The target is a flagellar FlbD family protein from Eubacteriales: MVDFEIRKGEDFMIRVTGMDKKRFMLNADHIEKIEEMPETIITLTNGKKYIVLESIEDVRNSVLEYKHKIFTYDI

The starting antibody Fv, numbered sequentially along each chain, is: VH: EVQLVQSGAEVKKPGSSVKVSCKASGYTFTNHEMHWVRQAPGQGLEWIGEIDPLSGKANYNQKFKDRATLTVDKSTSTAYMELSSLRSEDTAVYYCARMAPYYSPWVGLDIWGQGTLVTVSS VL: DIQMTQSPSSVSASVGDRVTITCKASQGIGNNLAWYQQKPGKSPKLLIYAGGILQSGVPSRFSDSGSGTDFTLTISSLQPEDFATYFCQQGYTIELTFGGGTKVEIK

Co-folded model of the target and the binder:
Amino acid sequence: MVDFEIRKGEDFMIRVTGMDKKRFMLNADHIEKIEEMPETIITLTNGKKYIVLESIEDVRNSVLEYKHKIFTYDI
Amino acid sequence: EVQLVQSGAEVKKPGSSVKVSCKASGYTFTNHEMHWVRQAPGQGLEWIGEIDPLSGKANYNQKFKDRATLTVDKSTSTAYMELSSLRSEDTAVYYCARMAPYYSPWVGLDIWGQGTLVTVSS
Amino acid sequence: DIQMTQSPSSVSASVGDRVTITCKASQGIGNNLAWYQQKPGKSPKLLIYAGGILQSGVPSRFSDSGSGTDFTLTISSLQPEDFATYFCQQGYTIELTFGGGTKVEIK
């Protein structure tokens, strides 16, 4: 069994898939806005936009699990 | 304990269909892609497709696109793979396997089912 | 799609030998590669993500190297339980592809 290990001070990322079906990582802490039109568009705080295949609900759940992992790991 | 338990072996005639189940336990079913991979006797591993258990959206190897159907039942944490228009070349062990969680940078299948032998013969 | 070329197809080796298996991607995949061990009649078992991240319970004699297109799995001192077939797999694309496998056999 493999689990992602979170270390103190590291950026925490979520895995998403672009329109070219290639995977990449986004810093979950820098997401400003998520919208569907009809694909999911993620806007970061620096203004960069990414179109991903994951639904808004997928992205939201990824962020929630990442935050849950952080809080339970660091306690 | 995290595990994937698959349905039992099947013997099928050419032209028929098979539906293999994969029951997940010990983890949050919707946090992991479910992948399906097959292995013909004495051969390597061949990717069939994957499904997002949350949305139900699937992606398929182009080779199987017209014959394979992946579905999930979230209420029972069970994934299904159906392969239609079976041929003798479809004789293989079929595996379900989960991908590392969406919040992980790592891309690998960390838990595998025990495999389901599907034999296609006249 | 991304082709994964694995070599050699088989290795005949003795306990204690150093075994090296290579995997080459047809295009750059960064570190999106995993290695699996499969024993006869069993499911594949994940060993290592690229970048040297060993799965829980995997002995330290297993290591990997490489990135981009060329990857290597090394068993530093082969043990009796290591006789198996090994596969690489890229996950850069949503469609996964596997190497052809390397069977490690007793000499």
């Amino acid at each position: 069994m493999v689990d992602f290990e979170i270390r103190k001070g590291e950026d925490f990322m979520i895995r998403v898939t672009g329109m070219d079906k290639k995977r990449f990582m986004l810093n979950a802490d820098h997401i400003e806005k998520i919208e569907e039109m009809p694909e999911t568009i993620i806007t970061l705080t620096n203004g960069k936009k990414y179109i991903v295949l994951e639904s808004i609900e997928d992205v939201r759940n990824s962020v929630l699990e990442y935050k849950h992992k952080i809080f339970t790991y660091d306690i | 304990e995290v595990q994937l338990v698959q349905s039992g072996a099947e013997v099928k005639k050419p032209g028929s269909s098979v539906k293999v189940s994969c029951k997940a336990s010990g983890y949050t079913f919707t946090n992991h892609e479910m992948h399906w991979v097959r292995q013909a006797p004495g051969q390597g591993l061949e990717w069939i497709g994957e499904i997002d258990p949350l949305s139900g959206k699937a992606n398929y190897n182009q080779k199987f696109k017209d014959r394979a159907t992946l579905t999930v039942d979230k209420s029972t944490s069970t994934a299904y793979m159906e392969l239609s228009s079976l041929r003798s070349e479809d004789t293989a062990v079929y595996y379900c396997a989960r991908m590392a969680p969406y919040y992980s940078p790592w891309v690998g299948l960390d838990i595998w089912g025990q495999g389901t032998l599907v034999t296609v013969s006249s | 799609d991304i082709q994964m070329t694995q070599s050699p197809s088989s290795v005949s080796a003795s306990v204690g030998d150093r075994v090296t298996i290579t995997c080459k991607a047809s295009q750059g995949i960064g570190n999106n590669l995993a290695w699996y061990q499969q024993k006869p009649g069993k499911s594949p078992k994940l060993l290592i993500y690229a970048g040297g991240i060993l799965q829980s319970g995997v002995p330290s004699r297993f290591s990997d190297s490489g990135s981009g297109t060329d990857f290597t799995l090394t068993i530093s001192s082969l043990q009796p339980e290591d006789f198996a077939t090994y596969f690489c797999q890229q996950g850069y694309t949503i469609e996964l592809t596997f190497g052809g496998g390397t069977k490690v056999e007793i000499k």

All structures and outcomes here are predictions, obtained by scoring computer-built interfaces rather than by measurement.

Q: VH S55 grazes target D58, while VL I94 rests against target K21 and pairs backbones with it. What does VH S55D + VL I94T do?

A: Predicted binding is weaker, and the start remains the parent. No reliable binding arrangement emerges. Aspartate may repel D58, or threonine may cover K21 less well; the effects cannot be separated.

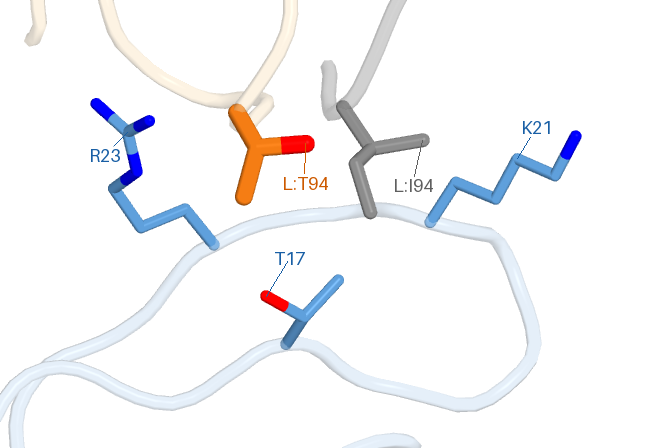
VL I94T with target T17, K21 and R23, showing the old side chain in gray, the new in orange and the target in blue. Dashes in these pictures mark polar contacts in a single prediction; the text follows the consensus of the predictions, so the two can differ.

Q: VL Y92 lies against target K22 and shares a backbone hydrogen bond with target R23. How does Y92N fare?

A: It is a poorer predicted binder, with uncertain placement. Asparagine offers the same backbone groups, so the ring's contact with the lysine's hydrocarbon stem probably matters.

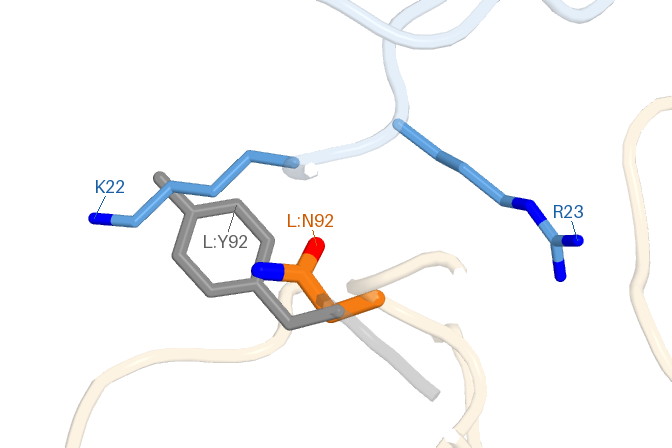
VL Y92N beside target K22 and R23.

Q: The backbone of VH A100 hydrogen-bonds to target R15, and VL I94 meets target K21. What about VH A100T + VL I94L?

A: This design is superior by the score and becomes the parent. Threonine keeps the backbone bond and also engages R15 through its hydroxyl. Leucine retains the K21 contacts and reaches target T17. VH V107 now touches R15, while VH N31 loses its packing against target E65. Either edit, or both, could explain the gain.

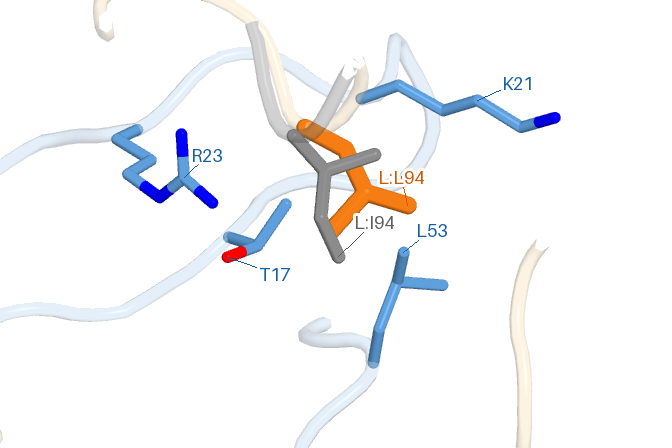
VL I94L among target T17, K21, R23 and L53.

Q: VH W106 bonds to target R15 through its backbone. What follows from W106G?

A: Predicted binding is about unchanged, and the parent stays. Glycine keeps that bond, suggesting the indole is dispensable. VH S104, P105 and V107 lose contacts with target R15, M25 and R23 respectively; why this costs so little is unclear.

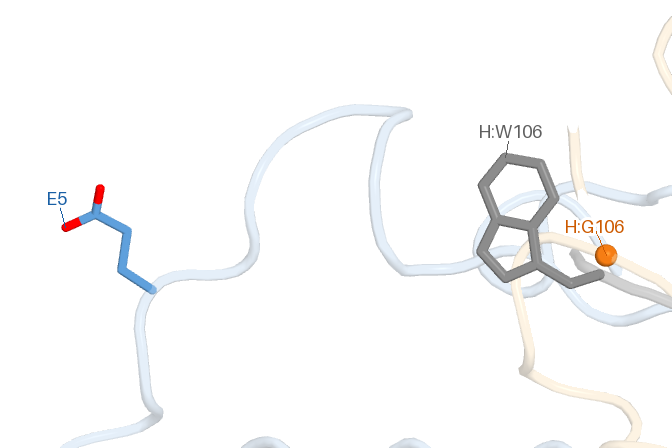
VH W106G with target E5.

Q: VH T100 holds target R15 by both backbone and hydroxyl. What happens with T100Y?

A: The edit is computed to be unfavorable. Its contacts cannot be assigned with confidence, but a bulky ring may crowd the loop around the arginine.

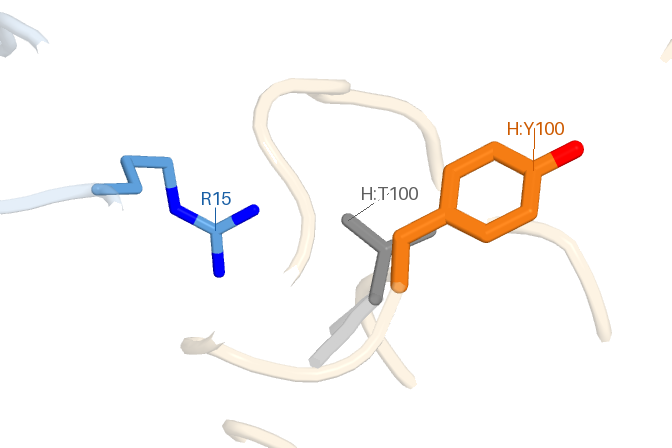
VH T100Y next to target R15.

Q: VL G91, in CDR-L3, offers its backbone to target R23. What is the effect of G91T?

A: Predicted binding is far weaker, with no dependable pose. The loop may need glycine's conformational freedom, or the room it leaves, to receive R23.

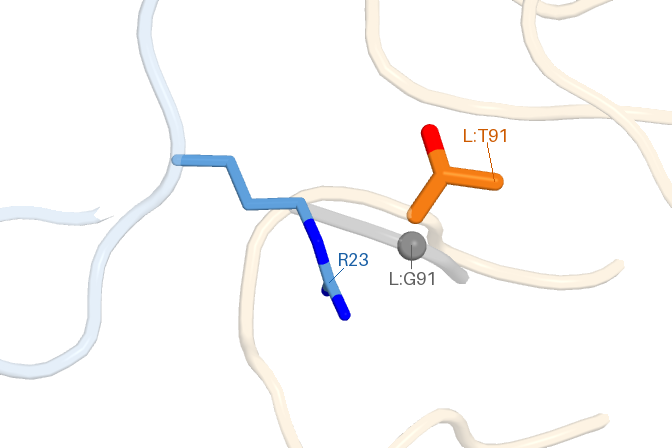
VL G91T beside target R23.

Q: VL T93 also hydrogen-bonds to target R23 through its backbone. How does T93I compare?

A: It is a much poorer predicted binder, and its placement is unresolved. The backbone contact alone does not explain this. Both residues are beta-branched, so perhaps the hydroxyl supports the loop, or isoleucine is too large.

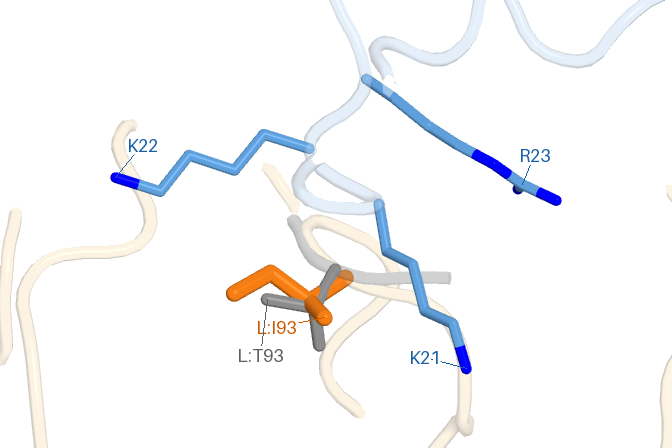
VL T93I with target K21, K22 and R23.

Q: In CDR-H3, the VH S104 backbone bonds to target R15, and VH P105 sits on target M25. What does S104D+P105A bring?

A: The pair is predicted to destabilize the complex greatly, leaving no trustworthy geometry. Losing proline could loosen the loop and its nonpolar contact, while aspartate could disturb the arrangement around R15. Neither edit can be blamed alone.

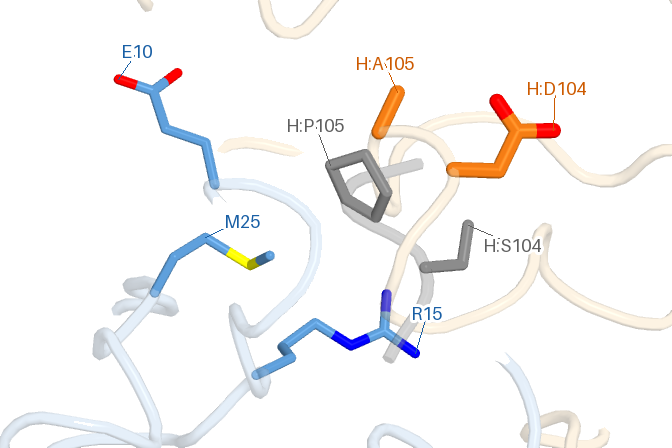
VH S104D+P105A with target E10, R15 and M25.

Q: VH D52, in CDR-H2, lies near target D58, another acid. Where does D52Y lead?

A: To a far better predicted binder, which becomes the parent. Tyrosine hydrogen-bonds to target E54 and lies against both E54 and D58, plausibly replacing repulsion with a snug, neutral contact. VH T30 and N31 gain hydrogen bonds to target N61, and N31 again leans on target E65. VH E33 sheds its proximity to the like-charged E54 but also its salt bridge to target R23, and VH L54 leaves D58.

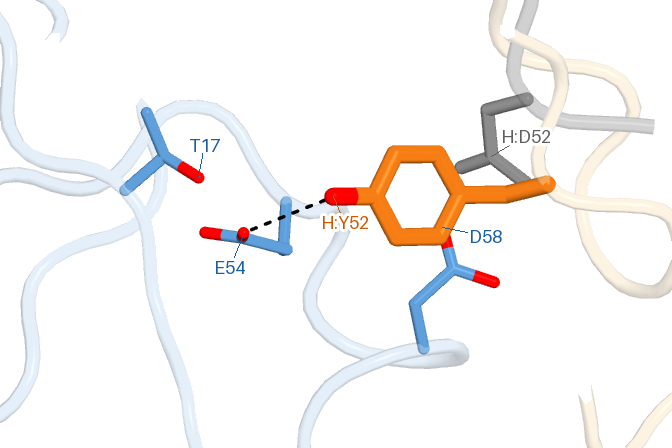
VH D52Y among target T17, E54 and D58.

Q: VH Y52 now covers target E54 and D58, while VL L96 only brushes target R23. What of VH Y52R + VL L96Y?

A: The design is inferior by the score. Arginine touches both acids and forms a salt bridge with E54, but VL Y96 finds no consistent partner. Hydrogen bonds disappear between the VH T100 hydroxyl and target R15, and between the VL T93 and L94 backbones and R23. Those losses may outweigh the salt bridge, whichever edit causes them.

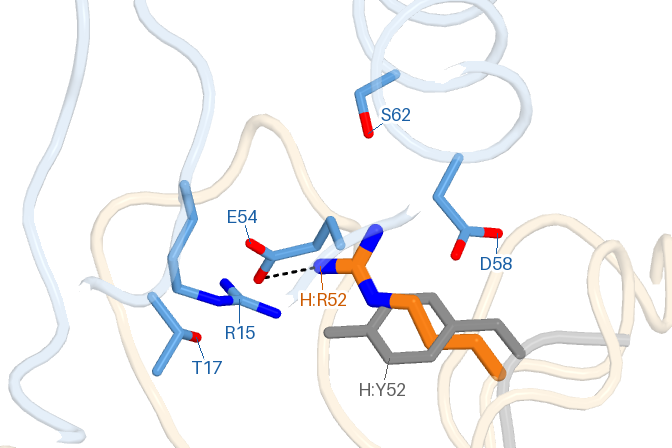
VH Y52R with target R15, T17, E54, D58 and S62.

Q: VH N31, in CDR-H1, hydrogen-bonds to target N61 and touches target E65 on the same helix. What does N31S do?

A: Predicted binding is stronger, and the edit is carried forward. Serine hydrogen-bonds to E65, and VH E33 gains a salt bridge to target R15, although the VH S55 backbone releases target D58. A short hydroxyl donor probably suits the glutamate, and the salt bridge may contribute.

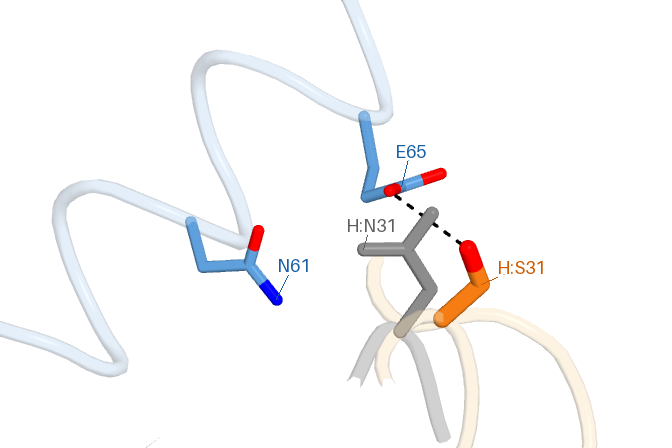
VH N31S beside target N61 and E65.

Q: VL G91 still meets target R23 through its backbone. How does G91W fare?

A: It is predicted to destabilize the complex. Tryptophan presses against R23, but the backbone bond goes. So do the contacts of VH E33 with target R15, VH P105 with target M25 and VH V107 with R23, though VH Y103 reaches target F12. Since the smaller threonine is also unfavorable, glycine itself seems preferred.

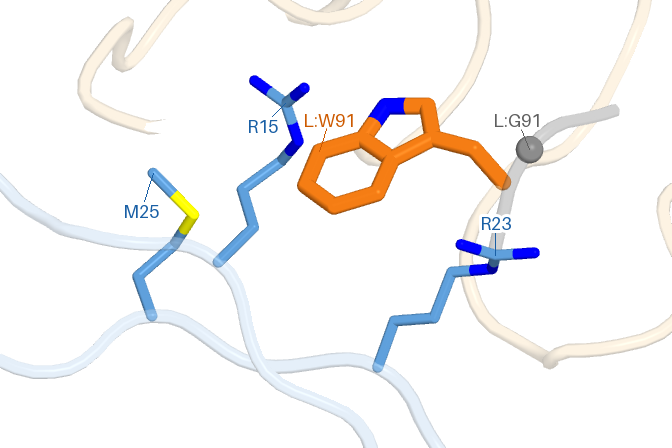
VL G91W with target R15, R23 and M25.

Q: VH S55 hydrogen-bonds to target D58 in this parent. What comes of S55K?

A: A poorer predicted binder. Lysine lies along target E57 without forming a salt bridge, and the D58 bond is gone. VH E33 also loses target R15 and approaches the acidic target E54. A well-placed hydroxyl apparently offers more here than a nearby positive charge.

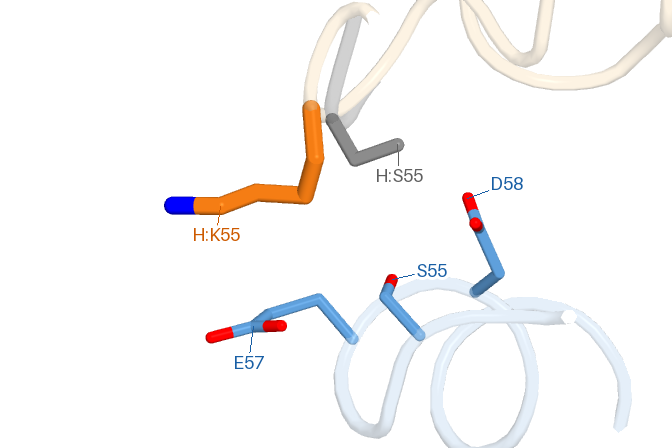
VH S55K with the target's S55, E57 and D58.

Q: VH W106 now makes only glancing contact with target R15. What about W106L?

A: The design is roughly level by the score and is not adopted. Leucine's backbone bonds to R15. As with glycine, the side chain seems to matter little.

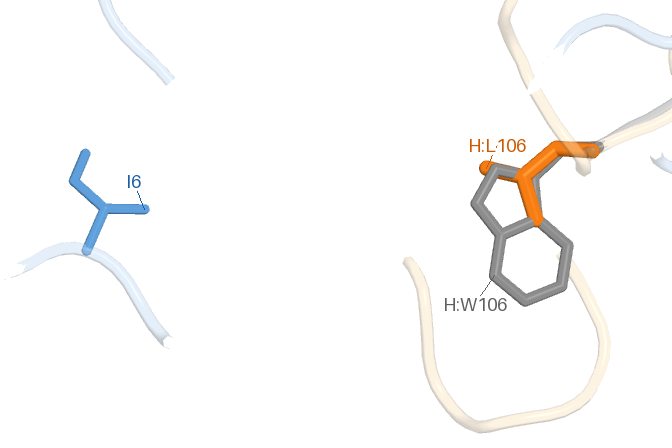
VH W106L with target I6.

Q: VH M99 skims target R15 and R23. What is the result of M99D?

A: It is computed to be unfavorable. Aspartate forms a salt bridge with R15, but the backbones of VH T100, P101 and S104 let go of that arginine. The carboxylate likely competes with the loop's own hold on it.

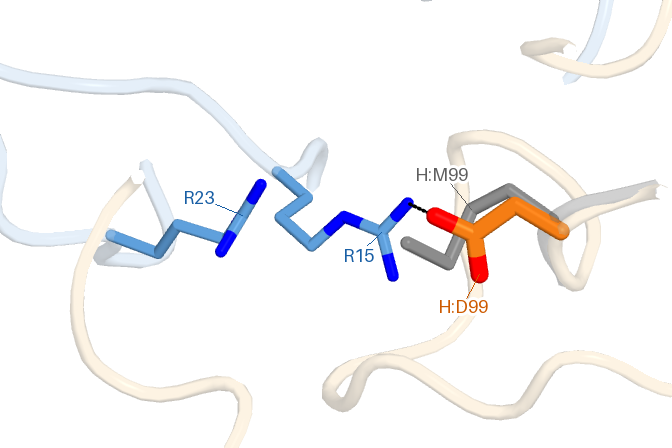
VH M99D near target R15 and R23.

Q: VH T100 still engages target R15 with backbone and side chain. How does T100Q compare?

A: Predicted binding is weaker. Glutamine keeps only the backbone bond, and VH V107 loses target R23, although the VH S104 side chain picks up R15. As with tyrosine, the larger residue may fit the loop poorly.

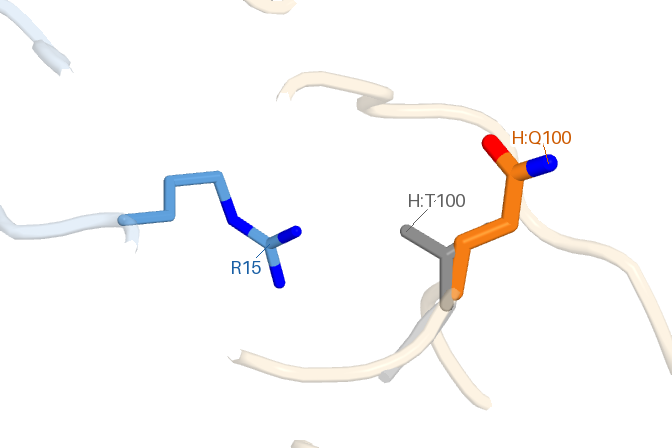
VH T100Q beside target R15.

Q: And VH T100V, which replaces the hydroxyl bonded to target R15 with a methyl?

A: Predicted binding is essentially the same, so the parent stands. Valine keeps the backbone bond, and the VH S55 backbone regains target D58. Compact shape thus seems more important here than the hydroxyl.

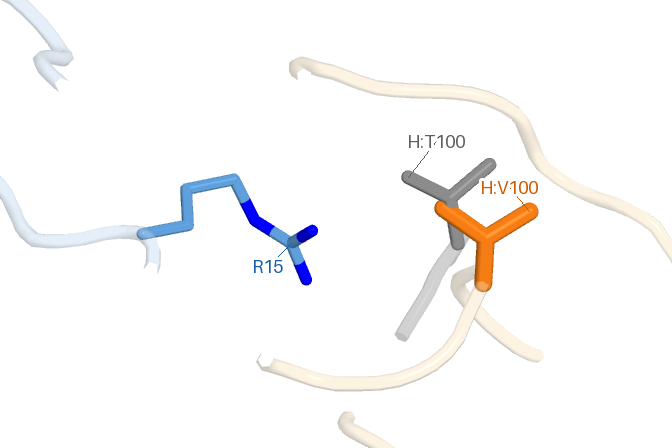
VH T100V beside target R15.

The best design carries VH N31S+D52Y+A100T with VL I94L and is a far better predicted binder than the start: VH: EVQLVQSGAEVKKPGSSVKVSCKASGYTFTSHEMHWVRQAPGQGLEWIGEIYPLSGKANYNQKFKDRATLTVDKSTSTAYMELSSLRSEDTAVYYCARMTPYYSPWVGLDIWGQGTLVTVSS VL: DIQMTQSPSSVSASVGDRVTITCKASQGIGNNLAWYQQKPGKSPKLLIYAGGILQSGVPSRFSDSGSGTDFTLTISSLQPEDFATYFCQQGYTLELTFGGGTKVEIK

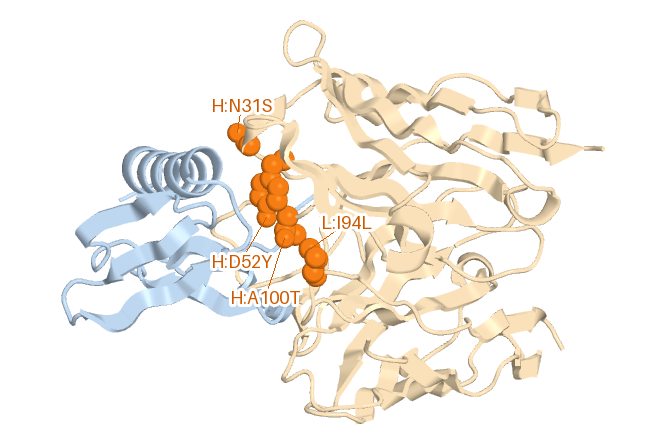
The final complex, with the target pale blue, the binder pale orange and side chains that differ from the start as orange spheres.

The predictions favor a binder that holds the target's strand arginines with loop backbone: R15 with CDR-H3, and R23 with CDR-L3. That goes with a compact threonine or valine at VH 100, retention of VH M99 and the S104 and P105 pair, and VL G91 and T93. VL Y92 supplies a ring against target K22, and VL L94 an aliphatic surface against target K21, while VH 106 is tolerant.

Along the target's acidic helix and the loop before it, they favor neutral side chains: tyrosine at VH 52 and serines at VH 31 and 55, with VH L54 and Y103 providing packing that no edit tests. They disfavor an acid at VH 52, bulk at VH 100, and added charges that come at the expense of existing hydrogen bonds.